Designing a minibinder against a bacterial peroxiredoxin

The site on this bacterial peroxiredoxin posed a problem of mixed chemistry. Its helices displayed phenylalanine, valine, methionine and several alanines, a largely nonpolar surface with acidic residues and lysines around it. A binder had to cover the greasy portion while accommodating the charges next door. All structures and effects on binding described here were computed by a predictive model, not measured.

The target sequence was: MAKKLIIIMVNTDPRNGEELGAPFFQATVAAAMDYEVDVVCTATSGQLMKKGFAEKLVVKPGSPKTVYDFIKDAHEAGAKFYCCSPNLDLFDMTADDLIPECEGIVGGAKVMEDIMEDDDVRVLTY

The starting binder, a helical protein of 82 residues, was: SEAARREAKGFRKLVIIADRVEALGDDADVPLAEYAFDKVLKNYDFTARALNQLLDVIDRKLRGTGLYGAARRLTRRELRKN

This is the structural model for those sequences.
Amino acid sequence: MAKKLIIIMVNTDPRNGEELGAPFFQATVAAAMDYEVDVVCTATSGQLMKKGFAEKLVVKPGSPKTVYDFIKDAHEAGAKFYCCSPNLDLFDMTADDLIPECEGIVGGAKVMEDIMEDDDVRVLTY
Amino acid sequence: SEAARREAKGFRKLVIIADRVEALGDDADVPLAEYAFDKVLKNYDFTARALNQLLDVIDRKLRGTGLYGAARRLTRRELRKN
């Protein structure tokens, strides 16, 4: 049976690109291996889903690759990105502000349901 | 065809892994990358032509990385099955 990985972006500072390499590489390789992968951008990390935000950040100083490039790669490998609904109000965002790689908006109830009621789910927090 | 579309999908996944290892340099988690590379090679069916193209990609992108030897070894393993 295929397993699902939920990566919850809750502990990282989204403005610090150096913290984002590991979670997005994990998302990329899990999706490449055909696990179902949801990346939930919550707390302050919903900003990563706002147009113009991640493209200004690098994972490694001096890198020609941006954090947005990492998001695009994870998405191309099959990962689904979500913005947590409270972040829309917190950062004055509308659905039109979201990057095309963002699958949509999720609330805490849906995430909790996925975690608690599906035995094939594993969770990582970053 | 469906077989060709699935092959292209698997090939893109291998290239994406290689691109991320290249971009991360010394920070890349090589054991995780090797595990994923092997898994994708096993999950998809590749023609000899696609596997030879993959060897060229490996040589261009992964030479000098910690993944290089493993990626070549795993790809040549699959090539022998054809």

In the starting model, the binder's first helix ran past target Phe25, Ala32, Phe70 and Asp73, while its second lay against Phe25, Val29 and Met33. Each step mutated the best design so far, called the reference, and was judged against it.

The first step mutated valine 21 to leucine and alanine 36 to valine, and shifted predicted binding very unfavorably. Binder Val21, in the first helix, had rested on target Phe25, and Ala36, in the second, on target Val29 and Met33. The variant could not be placed on the target with confidence. Both mutations added bulk at existing contacts, so crowding was plausible, but this step could not separate them.

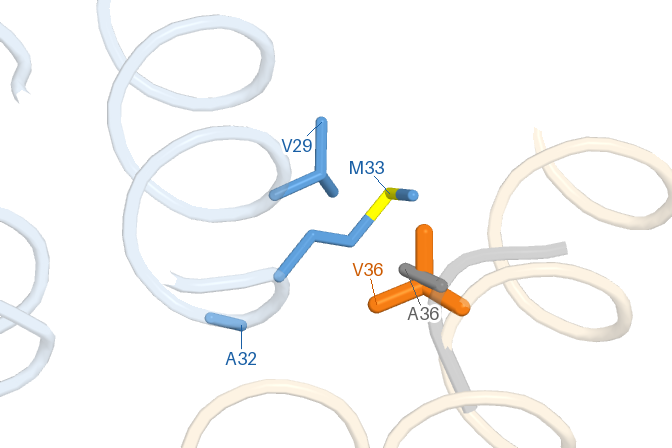
Alanine 36 to valine near target Val29, Ala32 and Met33, with the old side chain in gray, the new one in orange and target residues in blue. Dashes in these pictures mark polar contacts in a single prediction; some don't hold up in repeat predictions, and the text doesn't count them.

The variant with lysine 13 to glutamate and lysine 39 to tyrosine was predicted to be a much weaker binder than the reference. Binder Lys13, in the first helix, had formed a salt bridge with target Asp34, touched Ala32 and hydrogen-bonded to the backbone of Ala31 and Ala77. Binder Lys39, in the second, had lain against target Met33. No reliable complex emerged. Glutamate would have brought a negative charge toward Asp34, a likely penalty, although the tyrosine may also have contributed.

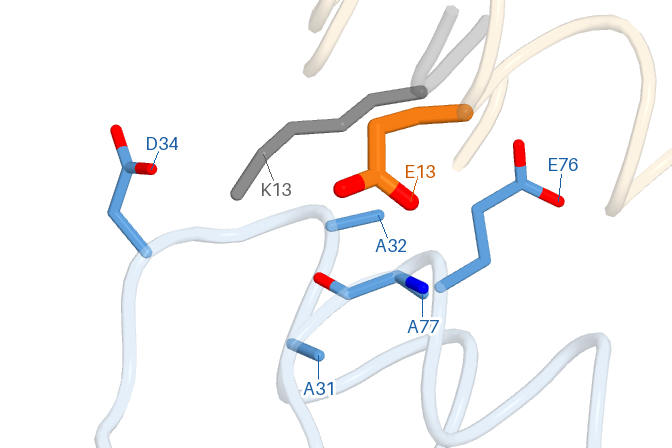
Lysine 13 to glutamate, with target Ala31, Ala32, Asp34, Glu76 and Ala77.

For the binder carrying alanine 28 to valine and arginine 60 to glutamate, the modelled association was favored over the reference. Binder Ala28, in the loop between the first two helices, had made no consistent contact, whereas valine reached target Phe25. Elsewhere, binder Val40 picked up target Met33. Position 60, in the binder's third helix, stayed clear of the interface with either charge. Extra nonpolar cover for Phe25 was the more obvious explanation, though the valine was never tested alone. Both mutations were carried into the new reference.

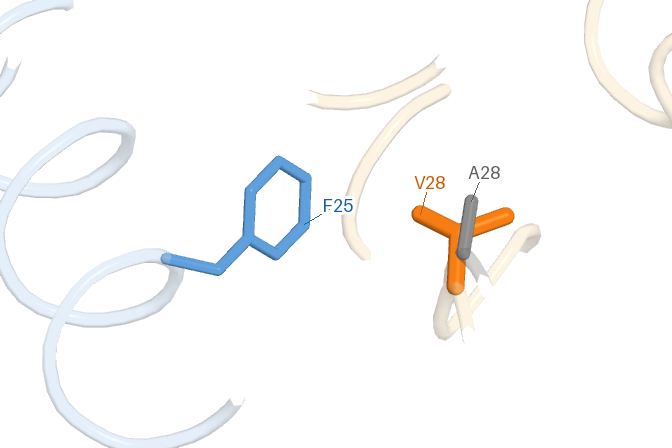
Alanine 28 to valine beside target Phe25.

Alanine 36 to valine was next made on its own, and its predicted affinity trailed far behind that of the reference. Where the alanine had nestled against target Val29 and Met33, the valine left the model without a trustworthy binding mode. I inferred that the binder's second helix approached too closely here to admit a branched side chain, which is also less comfortable in a helix than alanine. This mutation could by itself have accounted for the first step's result.

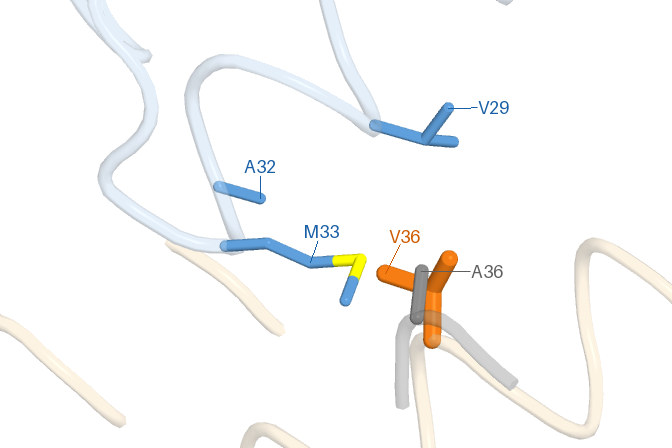
Alanine 36 to valine, with target Val29, Ala32 and Met33.

Arginine 20 to threonine, placed in the reference, shifted computed binding favorably. The arginine, in the binder's first helix, had lain across target Phe25, Phe70 and Asp73 and formed a salt bridge with Asp73, but it also sat near the positive charge of target Lys65. Threonine retained only the Phe25 contact, and binder Ala23 now settled against Lys65. Relief of charge repulsion may have outweighed the lost salt bridge. Thr20 became part of the reference.

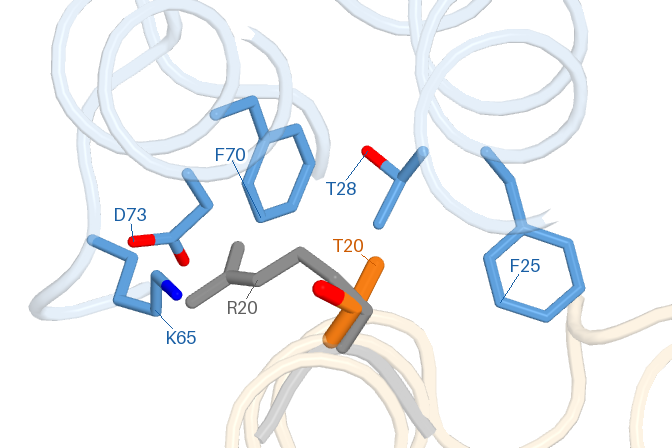
Arginine 20 to threonine, with target Phe25, Thr28, Lys65, Phe70 and Asp73.

The variant combining leucine 24 to tyrosine with alanine 36 to proline was a far weaker binder in the prediction. Binder Leu24, late in the first helix, had touched target Phe25 and Phe70 and made a backbone hydrogen bond to target Lys60. With both mutations present, the model found no convincing placement. Proline could have distorted the second helix where it met target Val29 and Met33, and tyrosine might have been too large for the leucine's place, but neither was tested separately.

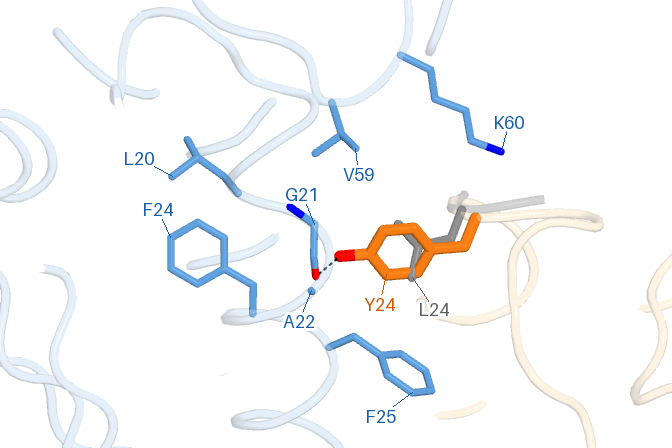
Leucine 24 to tyrosine, with target residues including Phe24, Phe25, Val59 and Lys60.

With lysine 13 to asparagine and aspartate 29 to methionine, the predicted association was strongly disfavored relative to the reference. Binder Asn13 touched target Ala32 and hydrogen-bonded to its backbone, but gave up the lysine's bond to Ala31 and salt bridge to Asp34. In the binder's loop, Met29 lay against target Ala22 and Phe25, where the aspartate had only grazed Phe25. Binder Lys9 took over the pairing with target Asp34, and binder Leu24 reached target Val59. However, binder Arg12, Ile16 and Val21 lost their contacts with target Glu76, Asp73 and Phe25, respectively. The first helix seemed to have shifted, and either mutation could have been responsible.

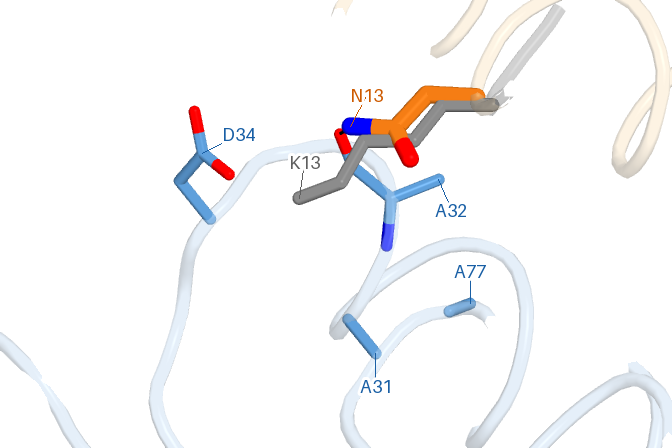
Lysine 13 to asparagine, with target Ala31, Ala32, Asp34 and Ala77.

The affinity computed for alanine 33 to leucine fell far short of the reference. Both side chains touched target Phe25 from the binder's second helix, so the difference showed in their neighbors. Binder Val21 came away from target Phe25, Ala36 from Val29, and Val40 from Met33, while binder Asp19 moved close to the like-charged target Asp73. The leucine probably acted as a wedge, keeping its own contact while holding the surrounding surfaces apart.

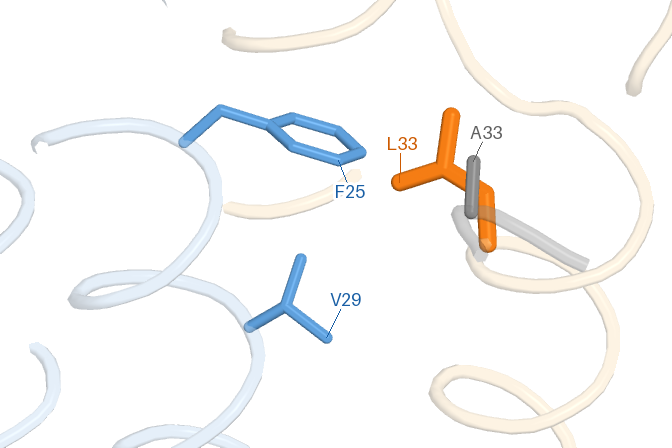
Alanine 33 to leucine, with target Phe25 and Val29.

Introducing alanine 23 to tryptophan and alanine 36 to tyrosine shifted predicted binding very unfavorably. Binder Ala23 had sat against target Lys65 and Phe70, and Ala36 against target Val29 and Met33. With aromatic rings at both positions, the docking became uncertain. Since even valine had been poorly tolerated at 36, the tyrosine was a sufficient suspect, leaving the effect of the tryptophan unknown.

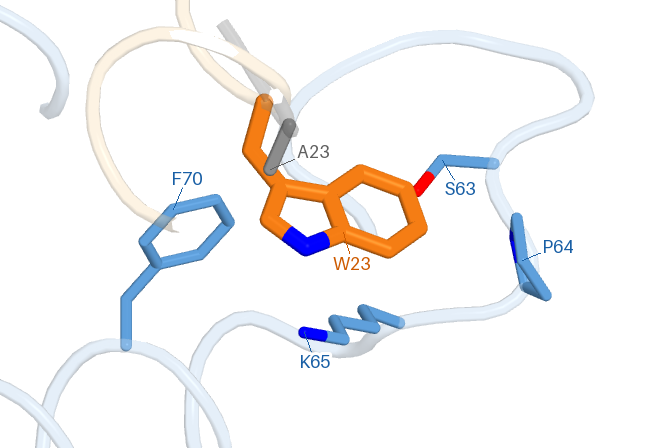
Alanine 23 to tryptophan, with target Ser63, Pro64, Lys65 and Phe70.

The asparagine 82 to glutamine variant was predicted to bind about as well as the reference. This was the binder's C-terminal residue, and neither amide made a lasting contact with the target, so an extra methylene presumably had little to influence. The reference kept its asparagine.

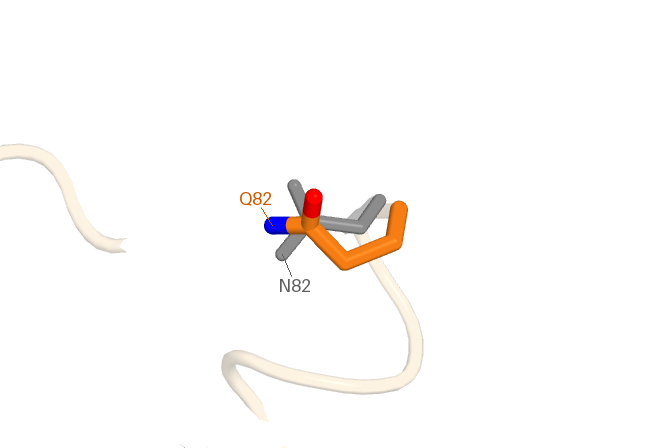
Asparagine 82 to glutamine, with no target residue close enough to be drawn.

For the binder with alanine 18 to isoleucine, the modelled association was on par with the reference. Although position 18 lay in the first helix among residues that touched the target, neither side chain engaged it. The added nonpolar surface apparently had no partner, and the mutation was not retained.

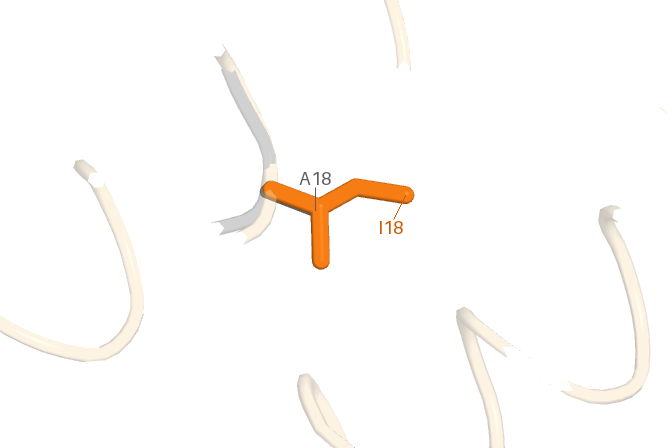
Alanine 18 to isoleucine, with no target residue near enough to appear.

The predicted affinity conferred by tyrosine 44 to phenylalanine trailed that of the reference. Binder Tyr44, in the loop after the second helix, had both leaned on target Asp34 and hydrogen-bonded to it. Phenylalanine merely brushed that residue, and a regained hydrogen bond from binder Lys13 to the backbone of target Ala77 did not compensate. Because the mutation removed only the hydroxyl, it suggested that this group helped hold the binder at the acidic edge of the site. Tyr44 stayed.

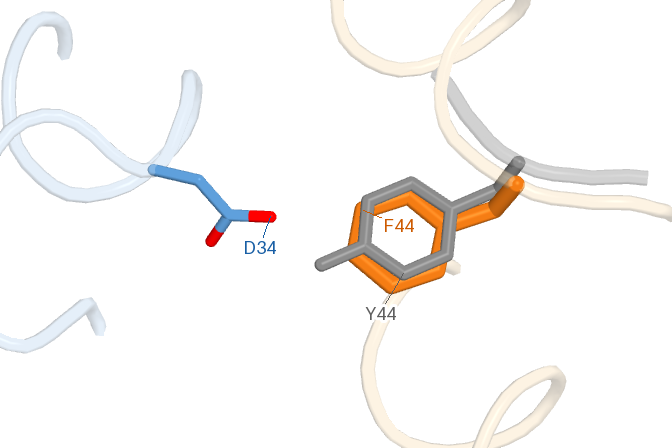
Tyrosine 44 to phenylalanine beside target Asp34.

Threonine 20 to glutamine, together with leucine 74 to phenylalanine, moved computed binding in the favorable direction. Where binder Thr20 had touched only target Phe25, glutamine extended across Phe25, Thr28, Phe70 and Asp73 and hydrogen-bonded to Thr28 and Asp73. Binder Ile16 lost its contact with target Ala77. Position 74, in the binder's fourth helix, had no stable contact before or after. Glutamine seemed to offer reach and polar partners without arginine's charge near target Lys65, although an indirect contribution from Phe74 could not be excluded. Both mutations entered the reference.

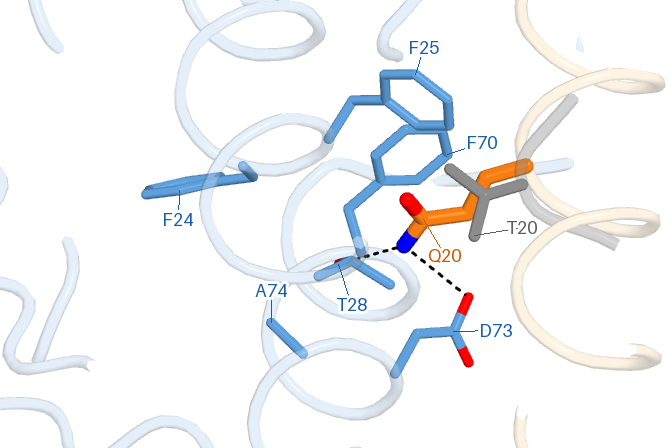
Threonine 20 to glutamine, with target residues including Phe25, Thr28, Phe70 and Asp73.

The variant with glutamine 20 to leucine and valine 40 to asparagine was predicted to be a much weaker binder. Binder Leu20 still lay against target Phe25, Thr28 and Phe70, but lost Asp73 and could not make glutamine's hydrogen bonds. In the second helix, binder Asn40 exchanged valine's nonpolar contacts with target Ala32 and Met33 for a hydrogen bond to the Ala32 backbone. Binder Ile16 regained target Ala77, while binder Val21 left target Phe25. Each mutation arguably mismatched its surroundings, one removing a polar group from polar partners and the other placing one on a greasy patch, but their shares were unresolved.

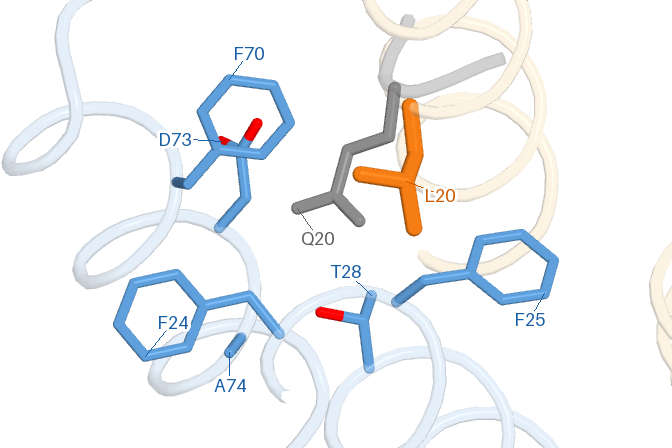
Glutamine 20 to leucine, with target residues including Phe25, Thr28, Phe70 and Asp73.

For lysine 13 to tyrosine with isoleucine 16 to valine, both in the first helix, the modelled association was disfavored relative to the reference. Binder Tyr13 touched target Ala32 and Ala77 but offered no salt bridge to Asp34, and the shorter Val16 kept target Asp73 while losing Glu76. Binder Leu32 gained target Gln26, but binder Ile17 no longer packed against target Ala32, nor Gln20 against Asp73, nor Val40 against Met33. Loss of the charge pair, the shorter side chain, or both may have loosened the fit.

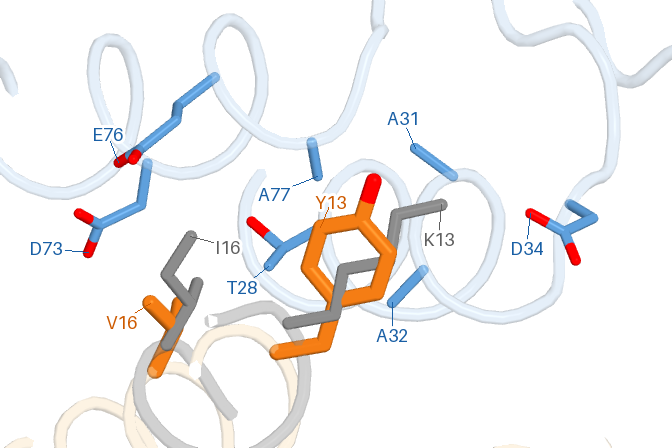
Lysine 13 to tyrosine and isoleucine 16 to valine, with target residues including Ala32, Asp34, Asp73, Glu76 and Ala77.

The affinity predicted for glutamine 20 to proline lay far below that of the reference. Binder Pro20 touched target Phe25 and Phe70, but the hydrogen bonds to Thr28 and Asp73 were gone. Binder Ile16 reached target Ala77, and binder Asp19 approached the like charge of target Asp73. Farther away, binder Asn43 lost its hydrogen bond to the backbone of target Met33, and Tyr44 stopped packing against target Asp34. Proline cannot donate a backbone hydrogen bond, and a distorted first helix could explain such distant effects.

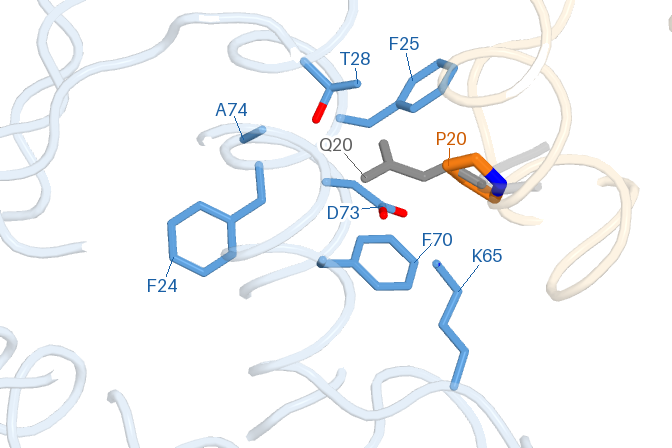
Glutamine 20 to proline, with target residues including Phe25, Thr28, Lys65, Phe70 and Asp73.

The best design overall was therefore the reference established by the Gln20 and Phe74 step. It differed from the start by arginine 20 to glutamine, alanine 28 to valine, arginine 60 to glutamate and leucine 74 to phenylalanine. Its interface was modelled with confidence, and it was predicted to bind far better than the starting design.

Its sequence was: SEAARREAKGFRKLVIIADQVEALGDDVDVPLAEYAFDKVLKNYDFTARALNQLLDVIDEKLRGTGLYGAARRFTRRELRKN

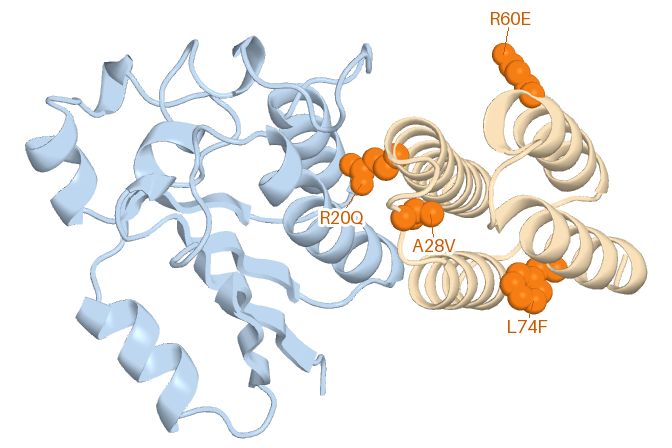
The whole final complex, with the target in pale blue, the binder in pale orange and the side chains that differ from the start as orange spheres.

Taken together, the predictions favored a close-fitting nonpolar center with polar partners at its edges. Target Phe25 was covered by binder Val21, Leu24, Val28, Leu32 and Ala33, and the Val29, Ala32 and Met33 patch chiefly by binder Ile17, Ala36 and Val40. Binder positions 33 and 36 did best as alanine, apparently because they let the second helix lie close. Position 20 did best in a design with glutamine, neutral yet able to hydrogen-bond to target Thr28 and Asp73. At the acidic rim, the favored design paired binder Lys13 and the Tyr44 hydroxyl with target Asp34, and binder Arg12 with target Glu76, although the evidence for Lys13 came only from paired mutations and Arg12 was never varied. The predictions argued against added bulk at 33 or 36, proline in the contacting helices, removal of the partners of Asp34 and, more tentatively, positive charge near target Lys65. Mutations at 18 and 82, away from the target, offered no predicted gain.